# Fitting a minibinder to a DUF1830 domain

A binder at this site has to cover a greasy patch without stranding the charges around it. The target, a DUF1830 domain-containing protein from Cyanobacteriota, presents hydrophobic side chains between a helix and neighboring strands, bordered by polar and largely acidic groups. Burying the former is generally favorable, while the latter need either water or a suitable partner.

Target sequence: MDLELSYKRYQLDIPRGIWQEFFAQLTDEHRGRLITVKQLDQELGDFNVLCQKPLFSITYDQPDHSNDLMVTVNRFLGTREAVYAHRIVSPQAVSIVTDEDGAIQSCTITDEDYAQTVISFQFQRLSPPGGF

Starting design, a helical minibinder of 78 residues: QISEIEKLAEIAAELLEKKEAYKFVPFLIKILERIAYKFQNSNDPNDSKYKTVIEALLRIYALIKKNKDLRKFFKKIQ

Backbone model:
Amino acid sequence: MDLELSYKRYQLDIPRGIWQEFFAQLTDEHRGRLITVKQLDQELGDFNVLCQKPLFSITYDQPDHSNDLMVTVNRFLGTREAVYAHRIVSPQAVSIVTDEDGAIQSCTITDEDYAQTVISFQFQRLSPPGGF
Amino acid sequence: QISEIEKLAEIAAELLEKKEAYKFVPFLIKILERIAYKFQNSNDPNDSKYKTVIEALLRIYALIKKNKDLRKFFKKIQ
């Protein structure tokens, strides 16, 4: 089998001490972009929590409060109605995957029960001219 | 907190030196700027955290200034 491995992906672990700032910046750069949220559970299997919904915010509440992560989306593209939220309780690890240009493709949050929530960001079908 | 700031600076420096994943460096800069504003506004008596973030940002900008391709890339983003 002739597999073309012509591009690299990078996985980076995000230190807990900066999660609040990290998710604030991630939100600012991707607000309105379509996301899919998938839950990976060893016992229950994989399933979509949210499919192609416009990102409103991702926020982390510090450990001395609720110690949770809240993913909030608008119901429909182009509407400001109804904000839906998905809560991740007691996140233990956050990692991202970038493409070879460094654009964030996905963010994985692992909770204390080792369940994983994967937030995938929809990328453009046609890339802008290169250089990023 | 200080070790995490230094880790971010090391990641950014490595990406810049290897000229890989350039788009992620502006994201790291924005995170460091958020952290700097947080410490500046807190006005805490220990300013070592603020100094650490500023030194990290200055290191990243110095690396960008040394390379014409990096200067062009970062100018285009602005």

All structures and binding effects described here are computed, and none is measured. Each round mutates the best design so far, called the reference, and only a predicted improvement is carried forward. Mutations are always in the binder.

## Round 1: Lys30 and Phe73

The model here has methionine in place of both Lys30 and Phe73, and binding appears unaffected. In helix 2, Met30 rests against target Gln25 just as the lysine does, so that contact seems not to need a charge. Position 73, in helix 4, has no lasting contact with the target in either form.

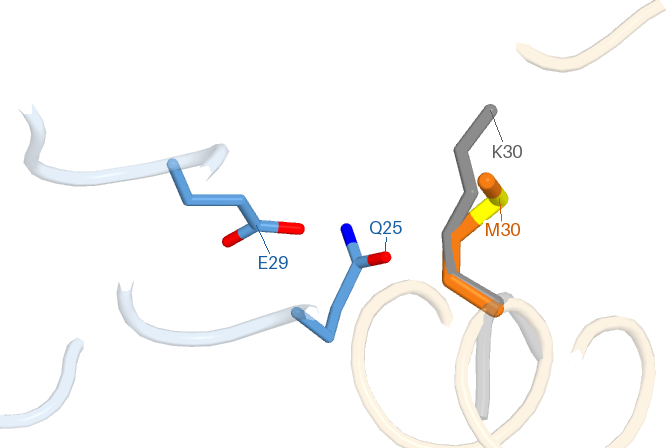
Methionine (orange) in place of Lys30 (gray), with target Gln25 and Glu29 (blue). Here and below, any dashes link polar atoms that lie close in one sampled model; only those that persist from model to model count as bonds in the text.

## Round 2: Leu8

Phenylalanine in place of Leu8: a better binder, by prediction. Both side chains reach from helix 1 to target Ile18, and the broader aromatic ring plausibly covers that hydrophobic residue more fully. Binder Lys23 loses touch with target Gly102, but the design still comes out ahead, and Phe8 joins the reference.

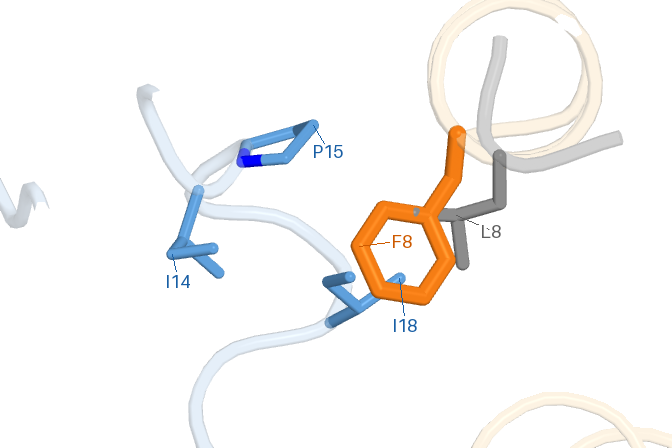
Phenylalanine in place of Leu8, with target Ile14, Pro15 and Ile18.

## Round 3: Glu4

With methionine in place of Glu4, predicted binding strength is lower than for the reference. The glutamate, early in helix 1, lies against target Pro15 and hydrogen-bonds to the backbone of target Gly17. Methionine is a poor hydrogen-bond acceptor, which may explain the loss, although this variant cannot be placed reliably on the target.

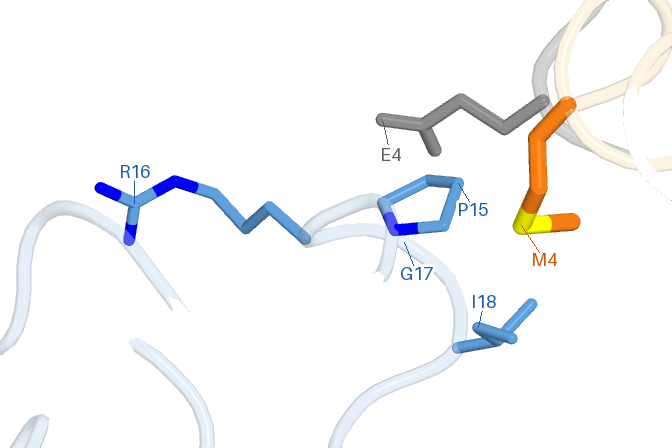
Methionine in place of Glu4, with the target loop from Pro15 to Ile18.

## Round 4: Arg34

Modeled next is leucine in place of Arg34, and it appears to impair binding severely. From helix 2, the arginine stretches along the target's Glu21, Ala24 and Gln25, hydrogen-bonds to that glutamine and forms a salt bridge with target Asp28. Leucine has neither the charge nor the hydrogen-bond donors for this job. That is the likely cause, though the variant's binding geometry is uncertain.

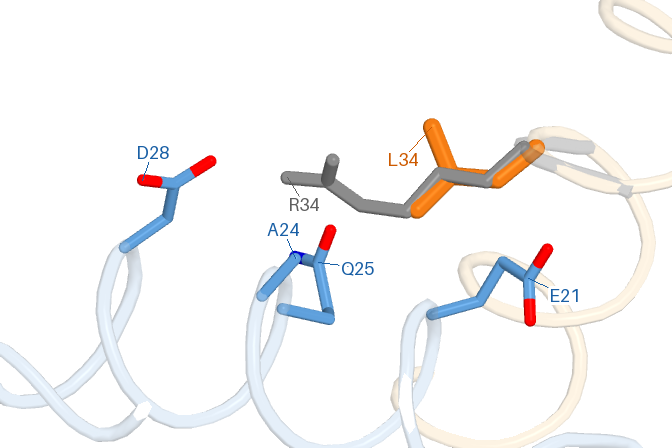
Leucine in place of Arg34, overlaid on the reference pose, with target Glu21, Ala24, Gln25 and Asp28.

## Round 5: Glu4

Aspartate in place of Glu4: a much better predicted binder. Aspartate keeps the contact with target Pro15 and the hydrogen bond to the backbone of target Gly17, and now also nestles against that glycine. Farther away, binder Tyr22 gains a backbone hydrogen bond with target Asp101, and binder Lys23 meets target Gly102 again. An acid shorter by one carbon may let helix 1 settle closer to the target loop. Asp4 is carried forward.

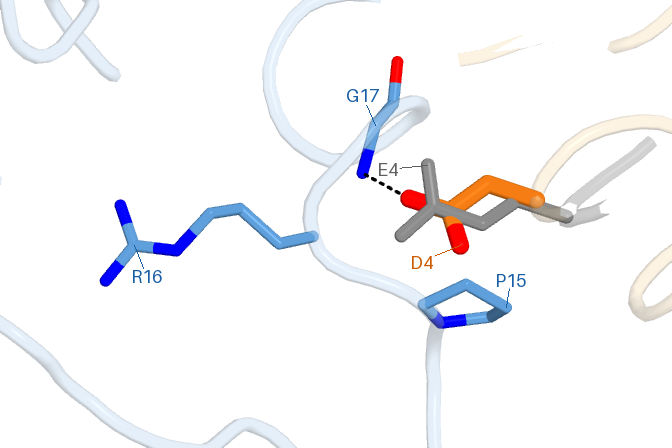
Aspartate in place of Glu4, with target Pro15, Arg16 and Gly17.

## Round 6: Arg34

With histidine in place of Arg34, computed binding strength falls far below the reference. Histidine, shorter and mostly neutral, only grazes target Glu21, and the links to target Gln25 and Asp28 disappear. Binder Tyr22 and Lys23 also lose their backbone hydrogen bonds to target Asp101. New contacts from binder Phe8 and Leu15 to target Ile14 and Leu12 apparently cannot make up for arginine's reach and charge.

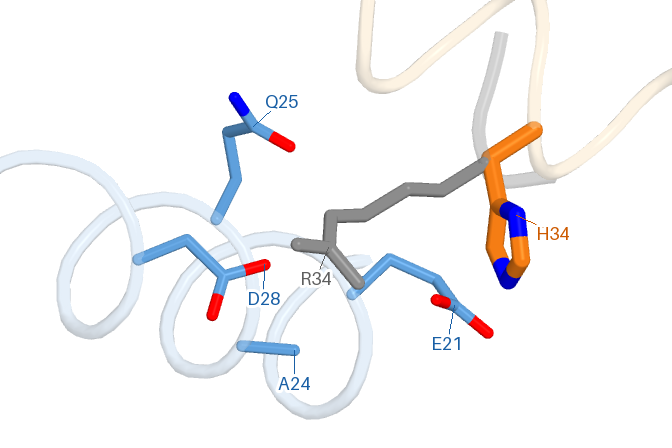
Histidine in place of Arg34, with target Glu21, Ala24, Gln25 and Asp28.

## Round 7: Gln1 and Ala21

This model combines methionine in place of Gln1 with valine in place of Ala21, and the pair appears to impair binding. At the binder's tip, Met1 sits more firmly on target Gly17. In the loop before helix 2, Val21 keeps alanine's contact with target Tyr10 and adds target Glu100 and Gly102, while binder Tyr22 and Lys23 lose some contact with that same target loop. Neither mutation can be blamed individually.

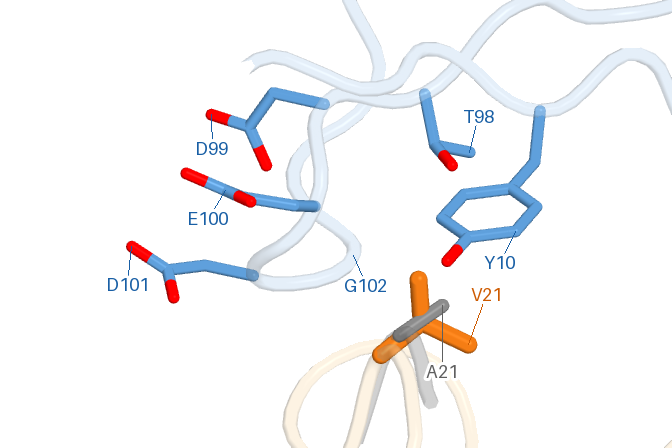
Valine in place of Ala21, with target Tyr10 and Thr98 through Gly102.

## Round 8: Glu20

Phenylalanine in place of Glu20: a worse binder in the prediction. This loop glutamate pairs with target Lys8 and leans on target Tyr10. The ring keeps the tyrosine contact and reaches target Leu3 and Leu5, but the salt bridge goes, as does the backbone hydrogen bond from binder Tyr22. This edge of the site may suit an acid better than a bulky hydrophobe.

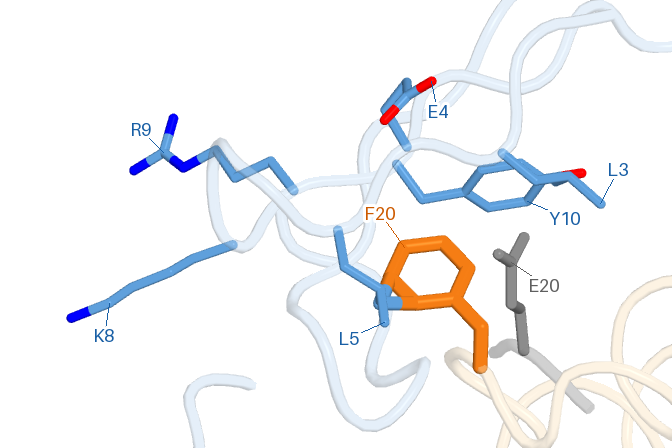
Phenylalanine in place of Glu20, with target Leu3, Leu5, Lys8 and Tyr10.

## Round 9: Lys7

With tyrosine in place of Lys7, modeled binding seems weaker than for the reference. The lysine, on helix 1, only brushes target Pro15, whereas tyrosine lies against it, and binder Gln1 gains contact with target Gly17. These added contacts do not explain the decline.

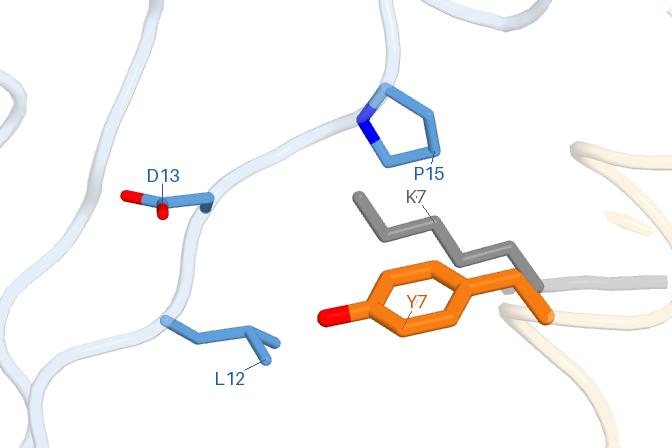
Tyrosine in place of Lys7, with target Leu12, Asp13 and Pro15.

## Round 10: Ile31

Here the model has leucine in place of Ile31, which appears to impair binding. Both isomers sit in the middle of helix 2 and touch target Glu21, Phe22 and Gln25. With the partners unchanged, shape is the likely difference: isoleucine branches closer to the backbone and may fit the target helix more snugly.

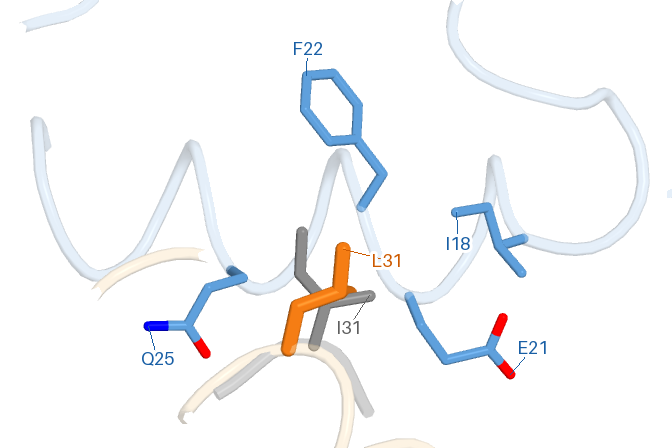
Leucine in place of Ile31, with target Ile18, Glu21, Phe22 and Gln25.

## Round 11: Phe8 and Phe24

Glutamate in place of Phe8 and glutamine in place of Phe24: a far worse predicted binder. Glu8 still meets target Ile18 but loses target Pro15. On helix 2, Phe24 covers the target's Leu12, Ile96, Gly102 and Ile104, and glutamine gives up both isoleucines while hydrogen-bonding to target Thr98. The backbone bonds to target Asp101 also vanish. Polar groups are probably costly against these greasy surfaces, though each mutation's share is unknown.

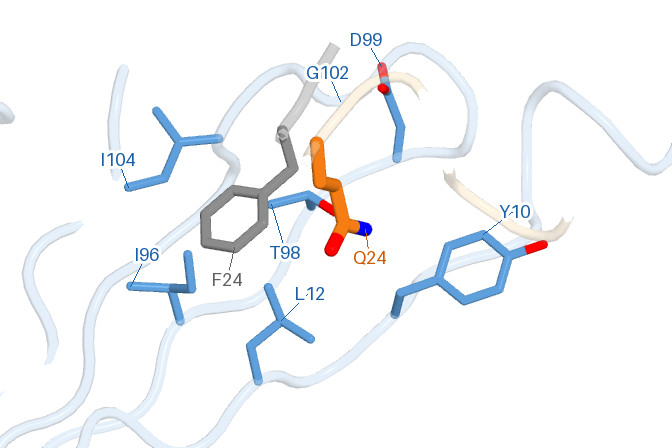
Glutamine in place of Phe24, with target Leu12, Ile96, Thr98, Gly102 and Ile104.

## Round 12: Phe27 and Ile31

With tyrosine in place of Phe27 and glutamine in place of Ile31, expected binding strength is far lower than for the reference. Phe27 normally sits among the target's Phe22, Gln25, Leu26, Glu29 and Ile104, and Ile31, one helical turn along, shares target Phe22. The variant finds no dependable docking arrangement. Burying a hydroxyl and an amide here could be the trouble, but their effects cannot be separated.

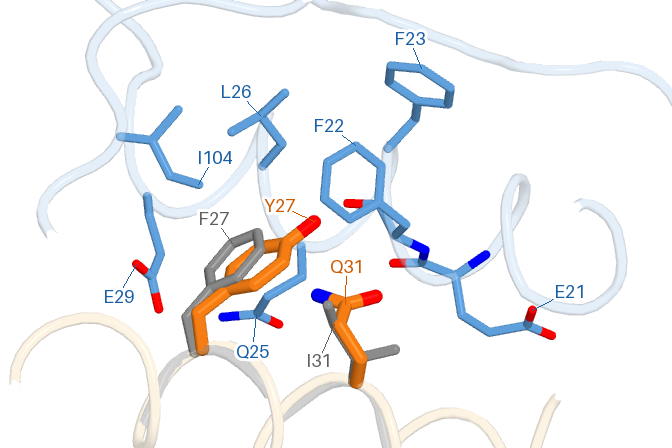
Tyrosine in place of Phe27 and glutamine in place of Ile31, overlaid on the reference pose, with target Phe22, Gln25, Leu26 and Ile104.

## Round 13: Ile35

The mutation modeled is tyrosine in place of Ile35, and it appears to weaken binding. Tyrosine preserves this helix 2 position's contacts with target Ile18 and Glu21 and adds a hydrogen bond to the backbone of target Gly17. Contacts shift elsewhere too: binder Arg34 gains a salt bridge to target Glu21, while binder Tyr22 loses its backbone bond. The large ring may nudge the binder out of its preferred seat.

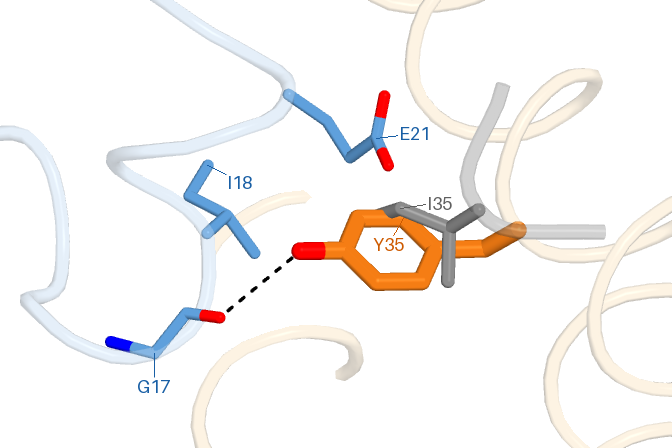
Tyrosine in place of Ile35, with target Gly17, Ile18 and Glu21.

## Round 14: Glu20

Aspartate in place of Glu20: essentially no change in predicted binding. The shorter acid keeps the salt bridge to target Lys8 and the contact with target Tyr10, adding a hydrogen bond to the latter. Binder Tyr22 and Lys23 lose their backbone bonds to target Asp101, but Lys23 forms a salt bridge with it. Gains and losses may cancel, and Glu20 stays.

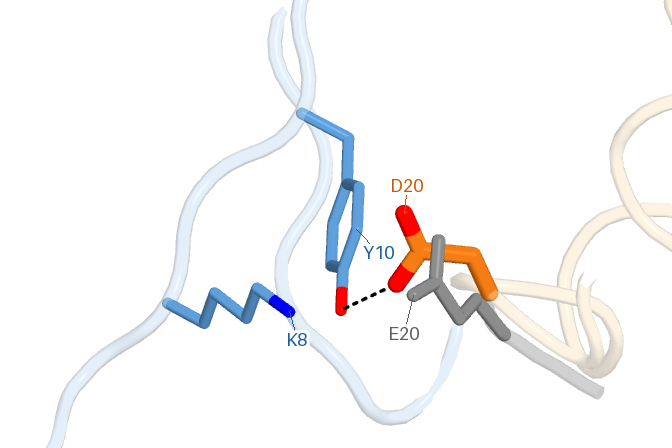
Aspartate in place of Glu20, with target Lys8 and Tyr10.

## Round 15: Ala21 and Arg34

With phenylalanine in place of Ala21 and valine in place of Arg34, computed binding is weaker than for the reference. Phe21 spreads beyond target Tyr10 to the target's Lys8, Arg9, Asp99 and Glu100. Val34 only skims the target helix, with no hydrogen bond or salt bridge. The decline fits the earlier arginine replacements, and its smaller size might reflect help from Phe21, which is not tested alone.

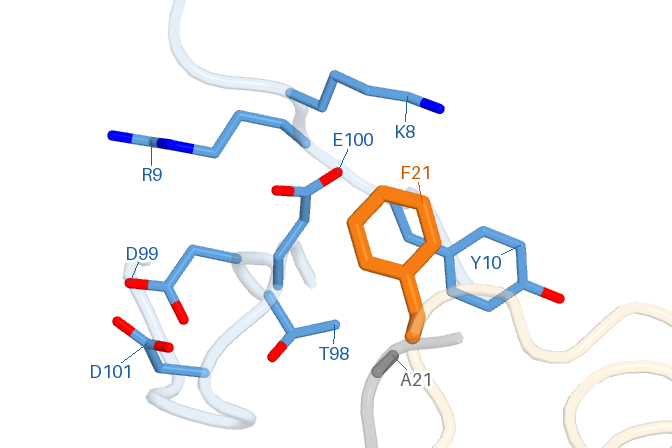
Phenylalanine in place of Ala21, with target Lys8, Arg9, Tyr10, Asp99 and Glu100.

## Round 16: Phe24 and Leu28

This model pairs leucine in place of Phe24 with methionine in place of Leu28, and binding appears enhanced. Leu24 keeps the target's Leu12, Ile96 and Gly102, trading target Ile104 for Thr98. Met28 reaches target Leu12, where Leu28 has no consistent contact, and binder Lys38 gains a hydrogen bond to target Gln20. The two helix 2 side chains may share the hydrophobic patch more comfortably, though neither can take sole credit. Both enter the reference.

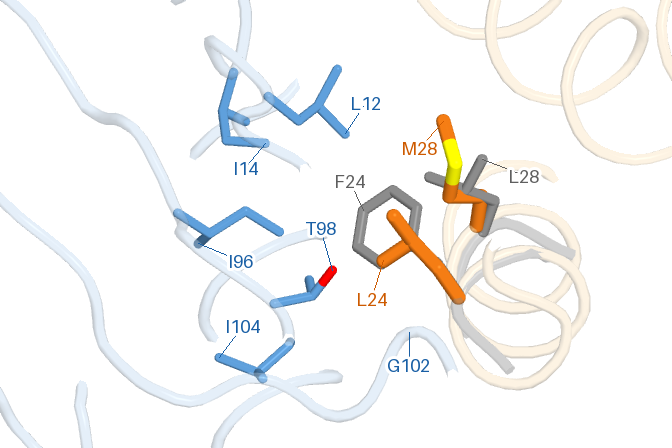
Leucine in place of Phe24 and methionine in place of Leu28, with target Leu12, Ile96, Thr98, Gly102 and Ile104.

## Round 17: Ala21

Leucine in place of Ala21: about the same predicted binding. Leucine adds target Glu100 and Gly102 to the existing contact with target Tyr10, but neighboring binder Glu20 lets go of target Lys8 and Tyr10. Extra bulk seems to exchange one set of contacts for another, so Ala21 remains.

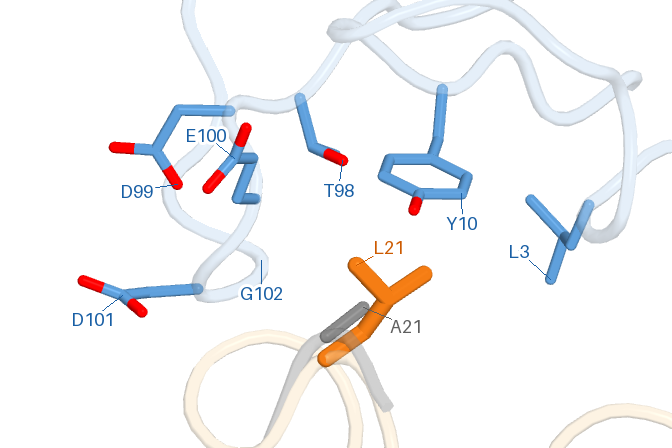
Leucine in place of Ala21, with target Tyr10, Glu100 and Gly102.

## Round 18: Ile31

With alanine in place of Ile31, predicted binding strength drops below the reference. A lone methyl group hardly reaches target Glu21, Phe22 and Gln25, and binder Met28 loses its contact with target Leu12. Alanine probably leaves a gap, which, together with round 10, suggests that both volume and shape count here.

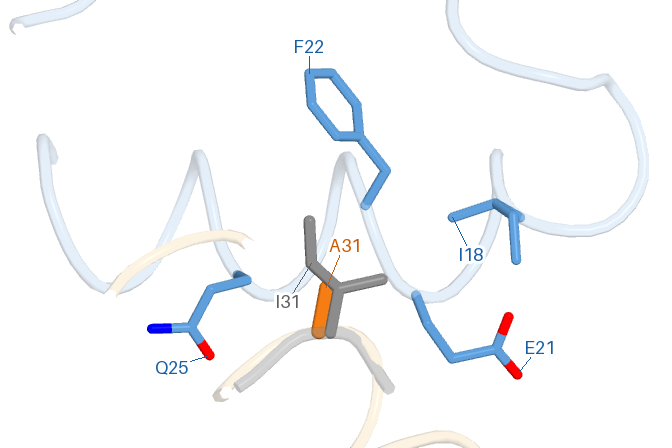
Alanine in place of Ile31, with target Ile18, Glu21, Phe22 and Gln25.

## Round 19: Ile35

What is modeled here is leucine in place of Ile35, and it appears to leave binding unaffected. Either isomer rests on target Ile18 and Glu21, so this position seems less particular about branching than binder position 31. The reference keeps Ile35.

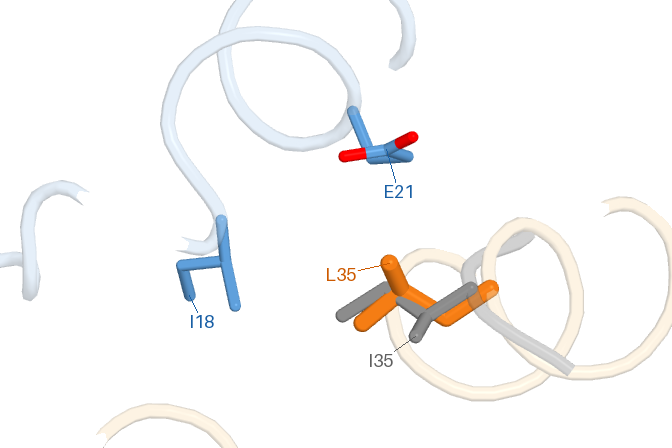
Leucine in place of Ile35, with target Ile18 and Glu21.

## What this target wants

The best design is the one from round 16, predicted to bind far better than the start and modeled with a confident interface. It carries aspartate in place of Glu4, phenylalanine in place of Leu8, leucine in place of Phe24 and methionine in place of Leu28.

Final sequence: QISDIEKFAEIAAELLEKKEAYKLVPFMIKILERIAYKFQNSNDPNDSKYKTVIEALLRIYALIKKNKDLRKFFKKIQ

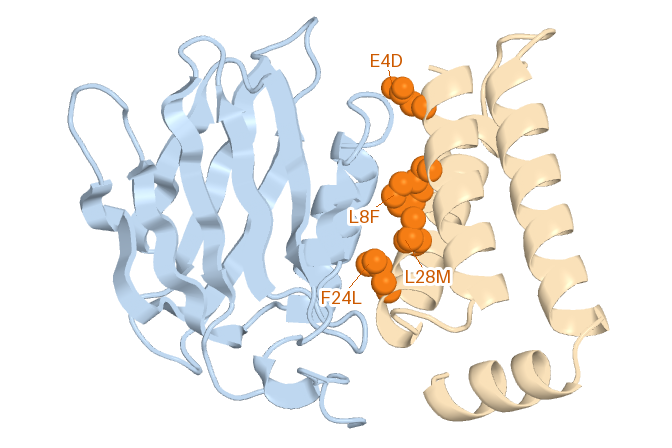
The final complex, with the target in pale blue, the binder in pale orange and side chains that differ from the start as orange spheres.

The predictions favor a hydrophobic face on binder helix 2. Leu24 and Met28 work as a pair around target Leu12, Phe27 and Ile31 meet target Phe22, and either isoleucine or leucine at position 35 covers target Ile18. From helix 1, phenylalanine at position 8 suits that same target isoleucine better than leucine does.

Around this center, they favor polar side chains of the right length: a short aspartate at binder position 4 for the backbone of target Gly17, and a long arginine at 34 for target Gln25 and Asp28. Either acid serves at binder position 20, while 21 tolerates leucine and 30 appears to accept methionine.

They disfavor removing Arg34, adding polar groups to the hydrophobic face, shrinking or reshaping Ile31, and swapping the acids at binder positions 4 and 20 for hydrophobes. Tyrosine at binder position 7 or 35 is also best avoided, since it adds contacts yet weakens predicted binding.